Engineer: What is the target, and where does the binder sit?

Analyst: It is an AMIN-like domain-containing protein from Micromonosporaceae. The binder, a 126-residue nanobody, covers several strands and neighbouring loops rich in acidic residues. All structures and outcomes here are model predictions, unchecked by experiment.

Engineer: The target sequence is MRMSVRRTLMVAPLCLALAACGGEAAGGRAPSATSGQGAAPVAEQAVPALAAATTAAPSCGITWGSAEKKAGSLSTARLLTVETGRHECWDRVVFEFNGTAQGYQVRYAAQVPTDGEGVDLAPYTAGPEHLWVTLLAPAYDANNGSTIDARDGDRVANVLRYDTLRDVVYGGSFEGYTTFAVGVRARLPFRVTLLAGPGTHSRIVVDVAHRW

The starting nanobody, numbered sequentially rather than by an antibody scheme, is QVQLQESGGGLVQAGGSLRLSCAASGNTSSIYRMGWYRQAPGKERELVASIIVDGLTRYADSVKGRFTISRDNAKNTVYLQMNSLKPEDTAVYYCAAGMIRKGRPPSPGGKASLYWGQGTQVTVSS

Backbone model:
Amino acid sequence: MRMSVRRTLMVAPLCLALAACGGEAAGGRAPSATSGQGAAPVAEQAVPALAAATTAAPSCGITWGSAEKKAGSLSTARLLTVETGRHECWDRVVFEFNGTAQGYQVRYAAQVPTDGEGVDLAPYTAGPEHLWVTLLAPAYDANNGSTIDARDGDRVANVLRYDTLRDVVYGGSFEGYTTFAVGVRARLPFRVTLLAGPGTHSRIVVDVAHRW
Amino acid sequence: QVQLQESGGGLVQAGGSLRLSCAASGNTSSIYRMGWYRQAPGKERELVASIIVDGLTRYADSVKGRFTISRDNAKNTVYLQMNSLKPEDTAVYYCAAGMIRKGRPPSPGGKASLYWGQGTQVTVSS
């Protein structure tokens, strides 16, 4: 099954508060104002992407961490689709299978080799940070025919307006494993969730938070 | 390039155990997976067990619960512990390694590209 262009939503918040002058409390400063190291307390500070001093509502309650997550075992259920979605506090990638698939390993990695061939996908996956996603299920049928409409290295989702996701690249399927490289804007917390359905299908879901 | 050296094969009675070893040398930092394959006379080579560099393992159904693959990262060595051996396990066992490749995009069809050891004979007598 082929991945199609997915929902385009407007919009990043537009406003950045501009920094004031130097010398002040940490964390609230806007533009770069480098402080002298001696007497002056002014320092250049990173301004949060949100409004500077007037709003900051980090109420997402994300506790997932960014360490590797793995569970489950190999299944013969076959990958059917890859879909993405935006949520208030995370971006989502959904892998849907034609039966019960529960095995996965997902971790940040500097390299993401394709299955079989071993080509590092990281340089070909947009975003400065990459999740190496291994699904313990095939993307091919009993006759070795592909079960998804993608070839190694193909982008399989349109995430251009997503807060965190930058790319989802298919890394092939070999010896019962299926690989994806998921590019993201930063090393952010993520979780993996197993969902039953629809029907006799199942889904492995990777959510990447918008922030810590 | 990587070189793979297998050891530990031999003759054993049914119900017995063997431990195969595969030591990798050369460009070992590019290895991302290693595995054991076997080929019985007149049959095609088949996967027995594999391990990805960060510990993900896979087993053929015929060996689950009896065989265990493991890796010693410091020695760049993988092991296959074979317990409860059966005459049907008789084969030449090959070590194989998958290597990370860079400097070009993946091929659209994606072909397996494994390096192979010379093989070691395992014979299980009844």
């Amino acid at each position: 099954m082929r991945m199609s262009v997915r929902r385009t939503l407007m919009v990043a918040p537009l406003c950045l508060a501009l920094a004031a002058c130097g010398g002040e409390a940490a964390g609230g400063r806007a533009p770069s104002a480098t402080s002298g190291q001696g007497a002056a307390p002014v320092a250049e500070q990173a301004v949060p992407a949100l409004a500077a001093a007037t709003t900051a509502a980090p109420s997402c309650g994300i506790t997932w961490g960014s360490a590797e997550k793995k569970a489950g075992s190999l299944s013969t259920a076959r990958l059917l689709t890859v879909e993405t979605g935006r949520h208030e506090c995370w971006d989502r990638v959904v892998f849907e299978f034609n039966g019960t698939a529960q095995g996965y390993q997902v971790r940040y990695a500097a390299q993401v080799p394709t299955d079989g061939e071993g080509v590092d996908l990281a340089p070909y996956t947009a975003g400065p940070e990459h999740l190496w996603v291994t699904l313990l299920a095939p993307a091919y049928d009993a006759n070795n025919g592909s079960t998804i409409d993608a070839r190694d290295g193909d982008r399989v989702a349109n995430v251009l307006r997503y807060d965190t996701l930058r790319d989802v690249v298919y890394g092939g399927s070999f010896e019962g494993y299926t690989t994806f490289a998921v590019g993201v804007r930063a090393r952010l917390p993520f979780r993996v969730t197993l969902l039953a359905g629809p029907g006799t299908h199942s889904r492995i879901v990777v959510d990447v938070a918008h922030r810590w | 390039q990587v070189q793979l050296q297998e050891s530990g094969g031999g003759l054993v009675q049914a119900g017995g155990s063997l431990r195969l070893s595969c030591a990798a040398s050369g460009n070992t930092s590019s290895i991302y997976r290693m595995g054991w394959y076997r080929q019985a006379p007149g049959k095609e080579r088949e996967l027995v067990a594999s391990i990805i560099v960060d510990g993900l393992t896979r087993y053929a159904d015929s060996v689950k619960g009896r065989f265990t693959i493991s890796r010693d990262n410091a020695k760049n060595t993988v092991y296959l512990q074979m317990n409860s051996l059966k005459p049907e396990d008789t084969a030449v066992y090959y070590c194989a390694a998958g290597m990370i490749r860079k400097g070009r995009p993946p091929s659209p069809g994606g072909k397996a590209s494994l390096y192979w050891g010379q093989g070691t004979q395992v014979t299980v007598s009844s």

How do they meet?

Analyst: The binder's CDR1 and CDR3 grip the target loop from Gln111 to Tyr124. CDR2 lies on the target's Trp132, Thr134 and Tyr177, while CDR1 and the framework hold its Glu175. Each design adds binder substitutions to the incumbent, the best design so far.

Engineer: Should p.Ile100Phe in CDR3 be avoided?

Analyst: Yes, predicted binding drops sharply. Both side chains pack on the target's Gln111 and Pro113, so the contacts don't explain it. The bulkier ring may simply fit less well.

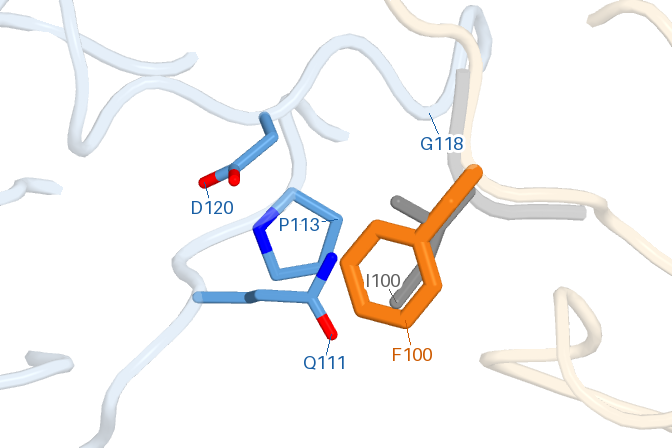
p.Ile100Phe beside target Gln111 and Pro113, with the old side chain gray, the new one orange and target residues blue. Dashes in these pictures mark polar contacts in a single prediction; some don't hold up in repeat predictions, and the text doesn't count them.

Engineer: Does p.Met99Tyr, next door, make the association less stable?

Analyst: No, predicted stability is about the same, and the incumbent stays. The pose shifts, but either residue only grazes the target's Glu117 and Gly118, which may explain the tolerance.

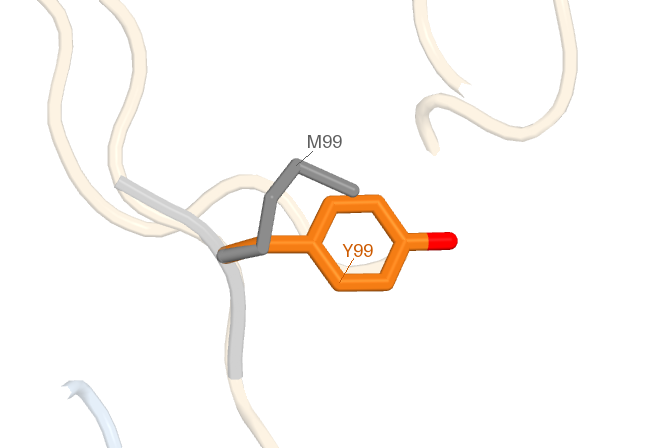
p.Met99Tyr, with the old binder laid onto the new pose and no target residue close enough to draw.

Engineer: Can you tell me whether p.Ala112Asp in CDR3 makes a weaker binder?

Analyst: Yes, it is predicted to be weaker. Alanine rests on the target's Gly116 and Phe174, whereas aspartate makes no lasting contact. A carboxylate probably suits neither that aromatic face nor the acidic loop nearby.

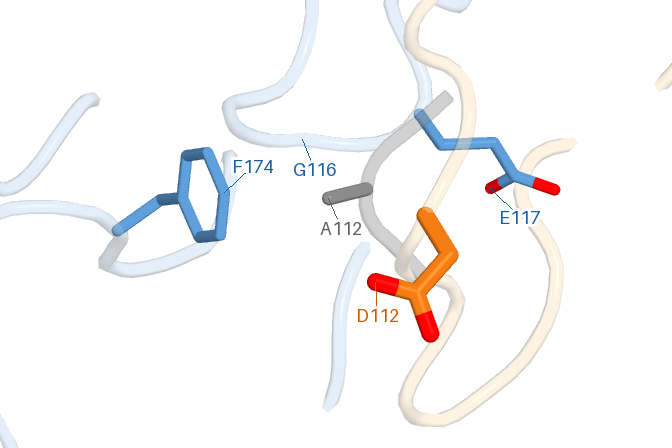
p.Ala112Asp with target Gly116, Glu117 and Phe174.

Engineer: Might the p.Ile100Asp variant bind more poorly?

Analyst: Yes, poorer binding is expected. The pose moves, and aspartate leaves the target's Gln111 and Pro113 for Gly118. Losing a nonpolar contact with the proline ring is a plausible cost.

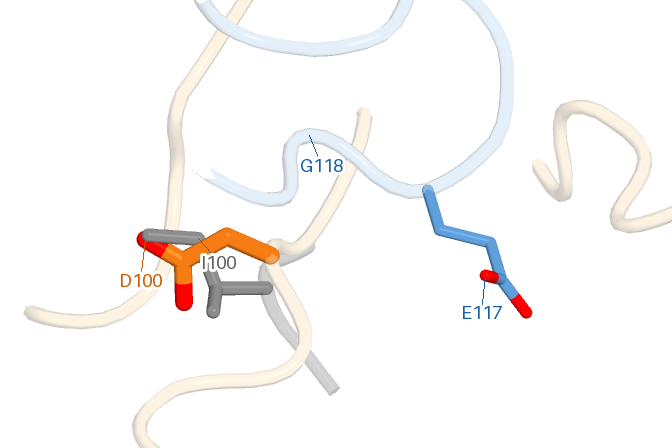
p.Ile100Asp near target Glu117 and Gly118, with the old binder laid onto the new pose.

Engineer: Describe how p.Leu56Arg in CDR2 compares with the incumbent.

Analyst: It is predicted to bind more weakly. Arginine keeps leucine's contacts with the target's Thr134 and Tyr177 but loses Leu136, and binder Tyr37 loses its hydrogen bond to target Glu175. This patch seems to prefer a nonpolar side chain.

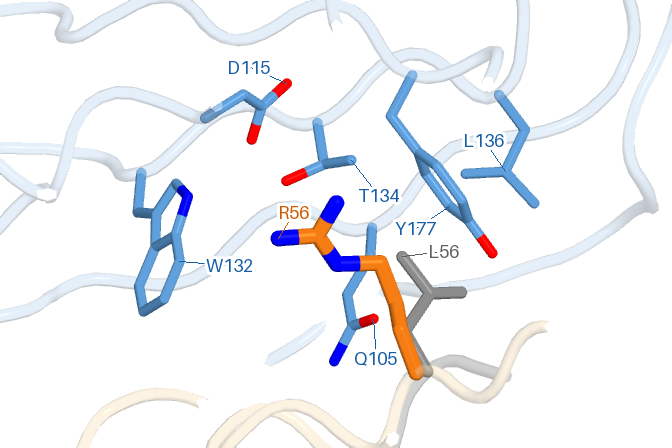
p.Leu56Arg with target Thr134, Leu136 and Tyr177.

Engineer: Should the CDR3 combination of p.Arg101Phe, p.Gly103Lys and p.Ser107Arg be avoided?

Analyst: Yes, computed binding falls steeply. Phe101 keeps the backbone hydrogen bonds to the target's Gly118 and Asp120 but loses contact with Val119. Position 103 still only brushes target Tyr124, and the binder's new Arg107 replaces hydrogen bonds to target Glu117 with a salt bridge. No single substitution can be blamed.

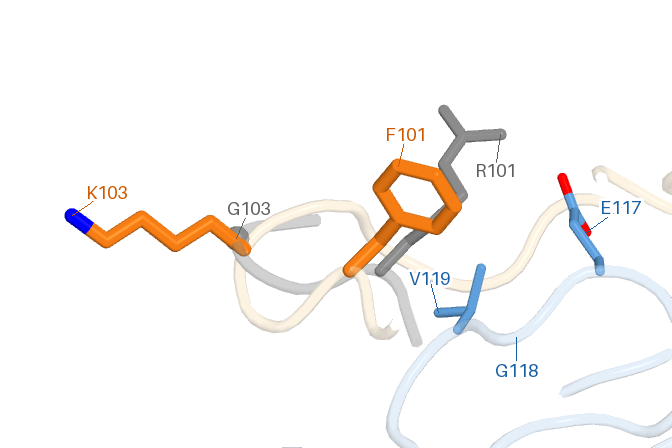
p.Arg101Phe and p.Gly103Lys with target Glu117, Gly118 and Val119.

Engineer: Do p.Tyr32Glu and p.Arg33Glu in CDR1, with p.Gly110Asp in CDR3, destabilize the association?

Analyst: Yes, it is predicted to be far less stable, with no reliable pose. In the incumbent, Tyr32 lies on the target's Pro113 and Gly118, Arg33 forms a salt bridge with its Glu175, and Gly110 skims its Glu117 and Asp152. Added negative charge probably repels this acidic surface.

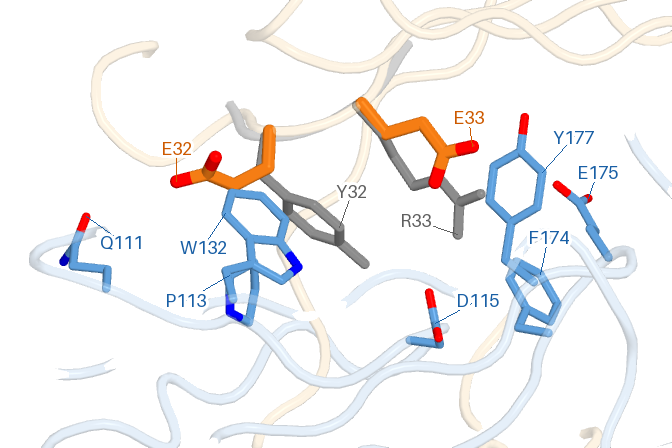
p.Tyr32Glu and p.Arg33Glu laid onto the earlier pose, near target Pro113, Asp115 and Glu175.

Engineer: Does p.Tyr32Phe make a weaker binder?

Analyst: Not weaker, just about equivalent in the prediction, so the incumbent stands. Removing the hydroxyl ends hydrogen bonds to the target backbone at Thr114 and Gly116, but the ring still covers Pro113 and Gly118. The ring appears to be what matters.

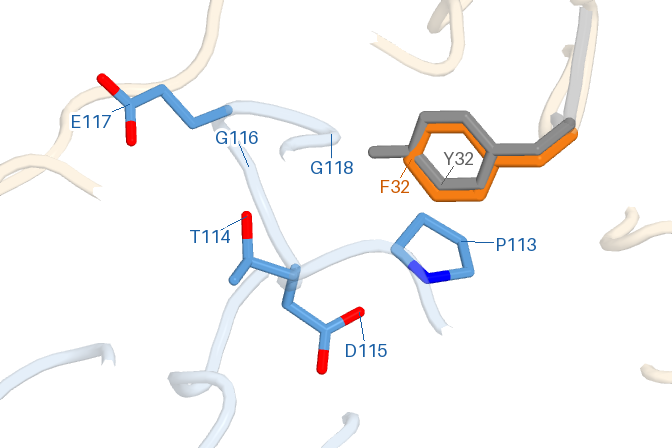
p.Tyr32Phe against the target loop from Pro113 to Gly118.

Engineer: Might p.Tyr32Phe with p.Arg33Glu and CDR3's p.Ser113Asp bind more poorly?

Analyst: Yes, much poorer binding is expected, and the pose is uncertain. Phe32 is tolerated alone, so suspicion falls on the acids. One reverses the charge facing target Glu175, and the other replaces a serine whose backbone bonds to target Gly116.

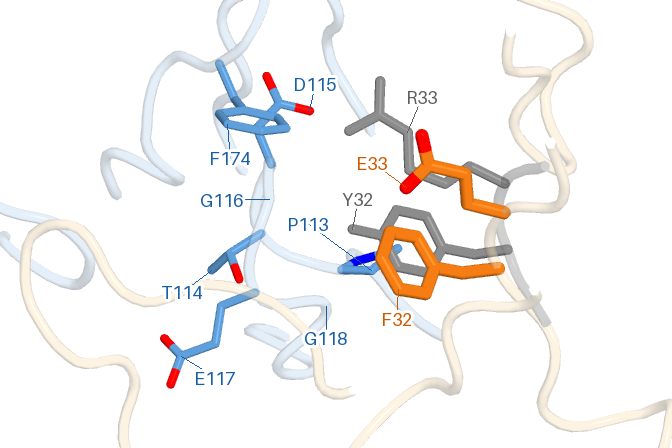
p.Tyr32Phe and p.Arg33Glu with target Pro113, Asp115 and Phe174.

Engineer: Describe how p.Met34Val in CDR1 compares with the incumbent.

Analyst: It is predicted to bind more tightly and becomes the incumbent. Neither residue makes lasting contact with the target, so direct contacts offer no explanation. The pose shifts, perhaps because valine changes how the loop is supported from within.

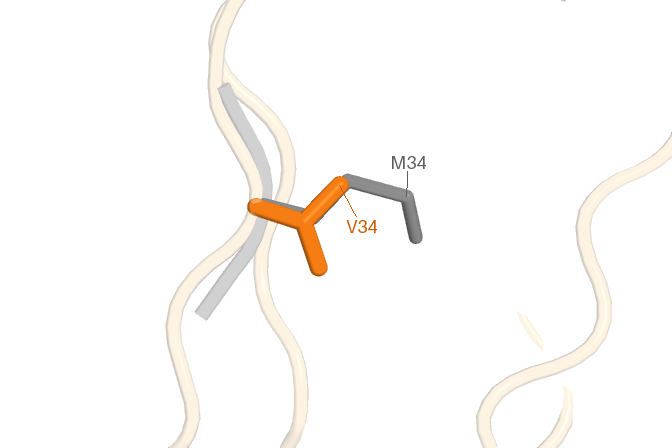
p.Met34Val, with the old binder laid onto the new pose and no target residue within drawing range.

Engineer: Should p.Gly110Ser in CDR3 be avoided?

Analyst: Yes, predicted binding drops heavily. Glycine skims the target's Glu117 and Asp152, while serine sits against Glu117, and binder Arg101 stops packing against target Gly118. The loop may need glycine's small size or backbone freedom.

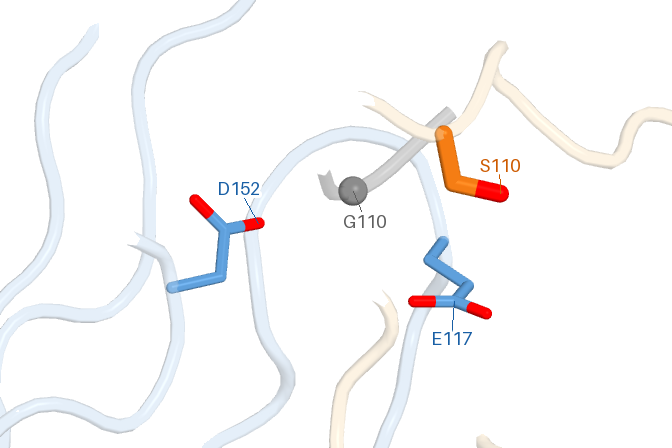
p.Gly110Ser with target Glu117 and Asp152.

Engineer: Do p.Ser29Phe and p.Arg33Asp in CDR1, with p.Ser113Leu, make the association less stable?

Analyst: Yes, far less stable in the prediction, and no dependable pose emerges. Ser29 has no lasting target contact to lose, but Ser113 bonds to target Gly116 and Arg33 pairs with target Glu175. Every design with an acid at 33 loses its pose, although that substitution never appears alone.

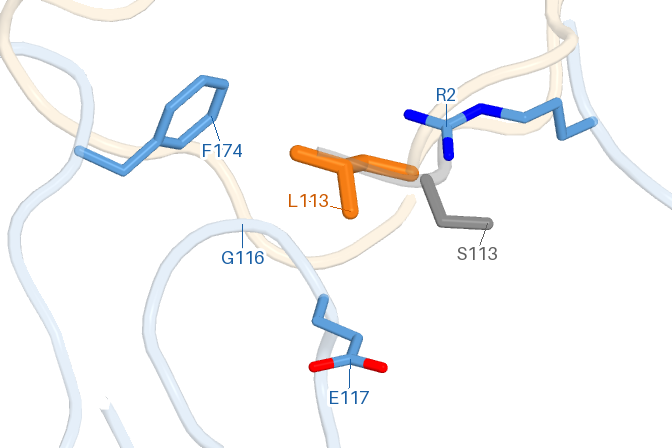
p.Ser113Leu laid onto the earlier pose, near target Gly116, Glu117 and Phe174.

Engineer: Can you tell me whether p.Arg58Gly in CDR2, with p.Pro106Leu and p.Pro108Glu in CDR3, makes a weaker binder?

Analyst: Yes, a much weaker one is predicted. Gly58 has a backbone hydrogen bond to the target's Tyr177 but loses arginine's packing on Leu74 and Tyr177 and its bond to Glu175's backbone. Leu106 trades the target's Thr114 and Asp152 for Tyr124, and Glu108 lets go of target Arg151. Removing prolines may also loosen the loop, but these effects can't be separated.

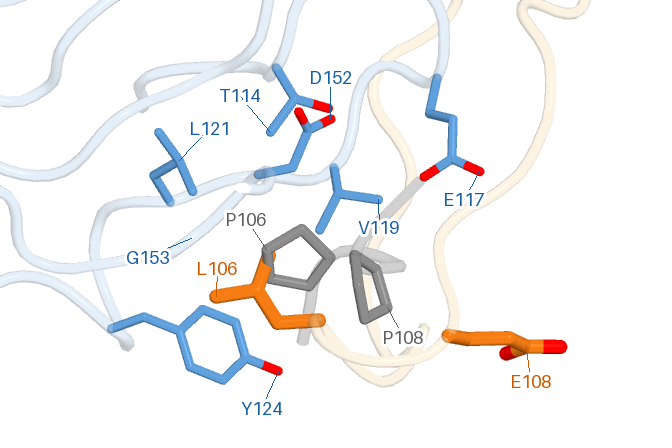
p.Pro106Leu and p.Pro108Glu with target Val119, Leu121, Tyr124 and Asp152.

Engineer: Might p.Gly103Asn, p.Ser107His and p.Ala112Val together bind more poorly?

Analyst: No, this design is expected to bind better, and all three carry forward. His107 keeps serine's hydrogen bonds to target Glu117 and adds packing. Val112 retains target Phe174 but not Gly116, and Asn103 still only brushes target Tyr124. As the pose shifts, binder Lys111 also engages Glu117. A fuller grip on that glutamate may help, but the credit belongs to the set.

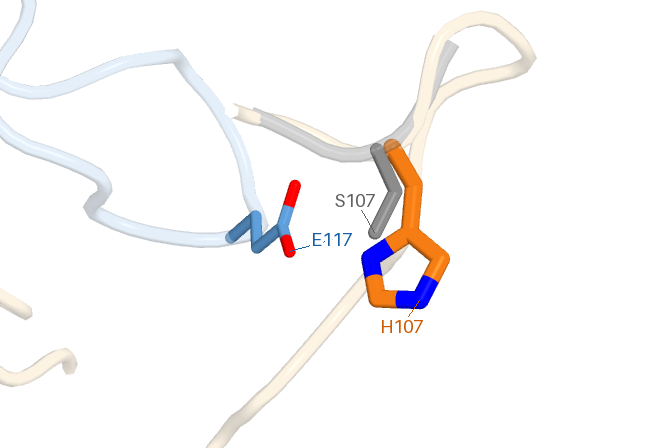
p.Ser107His with target Glu117.

Engineer: Describe how p.Ile100Val compares with this incumbent.

Analyst: It is predicted to bind far more weakly. One carbon shorter, valine keeps target Pro113 but loses Gln111, and binder Tyr32, Arg101 and His107 each lose a contact with the same loop. With phenylalanine and aspartate also faring worse, the position seems to need isoleucine's particular shape.

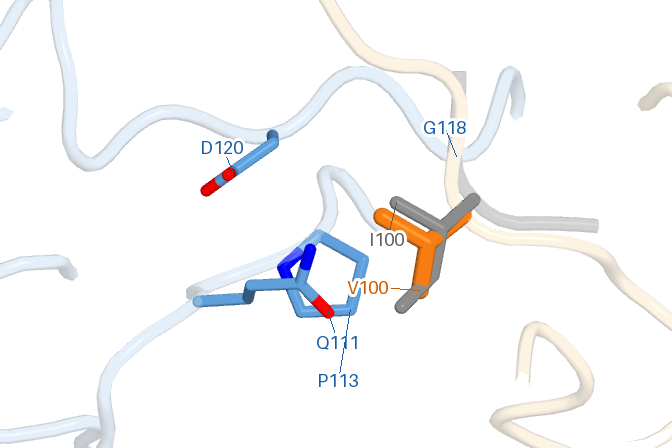
p.Ile100Val with target Gln111 and Pro113.

Engineer: Should p.Met99Tyr with p.Lys102Tyr and p.Asn103Val, all in CDR3, be avoided?

Analyst: Yes, modelled binding drops sharply. Tyr102 hydrogen-bonds to target Gln111, which lysine only grazes, and Val103 settles on target Val119, but binder Arg104 loses its backbone bond to target Tyr124. Tyr99 remains peripheral and is neutral alone in the starting design, so the other two are likelier causes, despite their new contacts.

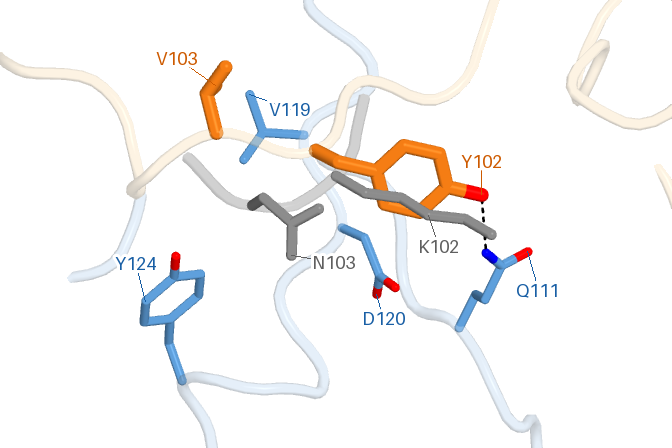
p.Lys102Tyr and p.Asn103Val with target Gln111, Val119 and Tyr124.

Engineer: Does p.Asp54Gly in CDR2 make the association less stable?

Analyst: No, it is predicted to be more stable, giving a new incumbent. Aspartate forms a salt bridge with the target's Arg107 but sits near its like-charged Glu68. Glycine drops both and makes a backbone hydrogen bond to target Lys70, while binder Ser50 gains bonds to target Tyr177. Less repulsion and a reseated loop may outweigh the lost bridge.

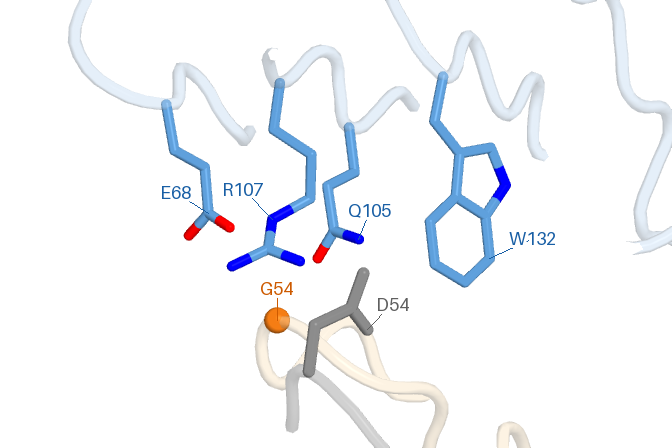
p.Asp54Gly with target Glu68, Gln105 and Arg107.

Engineer: Does p.Arg101Tyr make a weaker binder?

Analyst: No, the prediction is about equivalent, and the incumbent remains. Tyrosine loses arginine's hydrogen bond to the target's Glu117 backbone and its packing on Gly118 and Val119, yet the backbone bonds to Gly118 and Asp120 survive. The main chain seems to do most of the work.

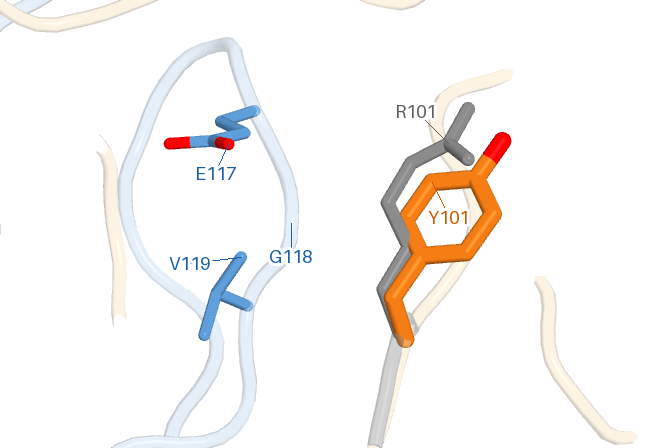
p.Arg101Tyr with target Glu117, Gly118 and Val119.

Engineer: Which design is best overall?

Analyst: The one carrying p.Met34Val, p.Asp54Gly, p.Gly103Asn, p.Ser107His and p.Ala112Val. It is predicted to bind far better than the start, with a confidently modelled interface.

Its sequence is QVQLQESGGGLVQAGGSLRLSCAASGNTSSIYRVGWYRQAPGKERELVASIIVGGLTRYADSVKGRFTISRDNAKNTVYLQMNSLKPEDTAVYYCAAGMIRKNRPPHPGGKVSLYWGQGTQVTVSS

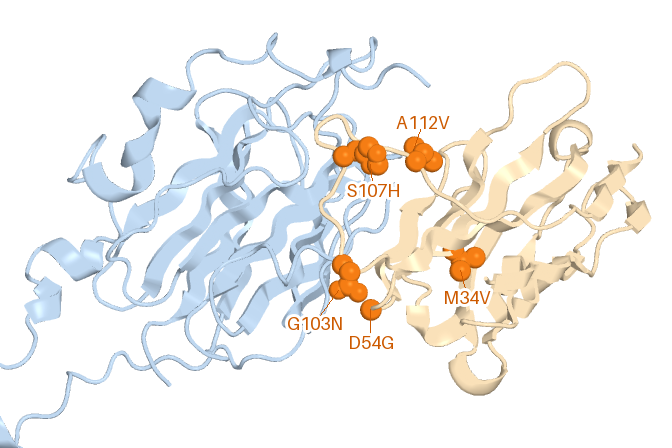
The final complex, target pale blue and binder pale orange, with side chains that differ from the start as orange spheres.

Engineer: What does this target want from a binder?

Analyst: Along the target's acidic loop, the predictions favor an aromatic ring at binder position 32, isoleucine at 100, glycine at 110 and backbone pairing from 101 and 113. Around the target's Phe174, Glu175 and Tyr177, they favor a small nonpolar residue at 112 and, on evidence from combined substitutions, arginines at 33 and 58. Leucine suits 56, glycine 54 and valine 34, apparently indirectly. His107 and Asn103 are supported only alongside Val112, and the prolines at 106 and 108 seem worth keeping.

The predictions disfavor acids facing the acidic loop or Glu175, arginine at 56 and resizing Ile100. An added hydrogen bond or salt bridge does not by itself signal better predicted binding.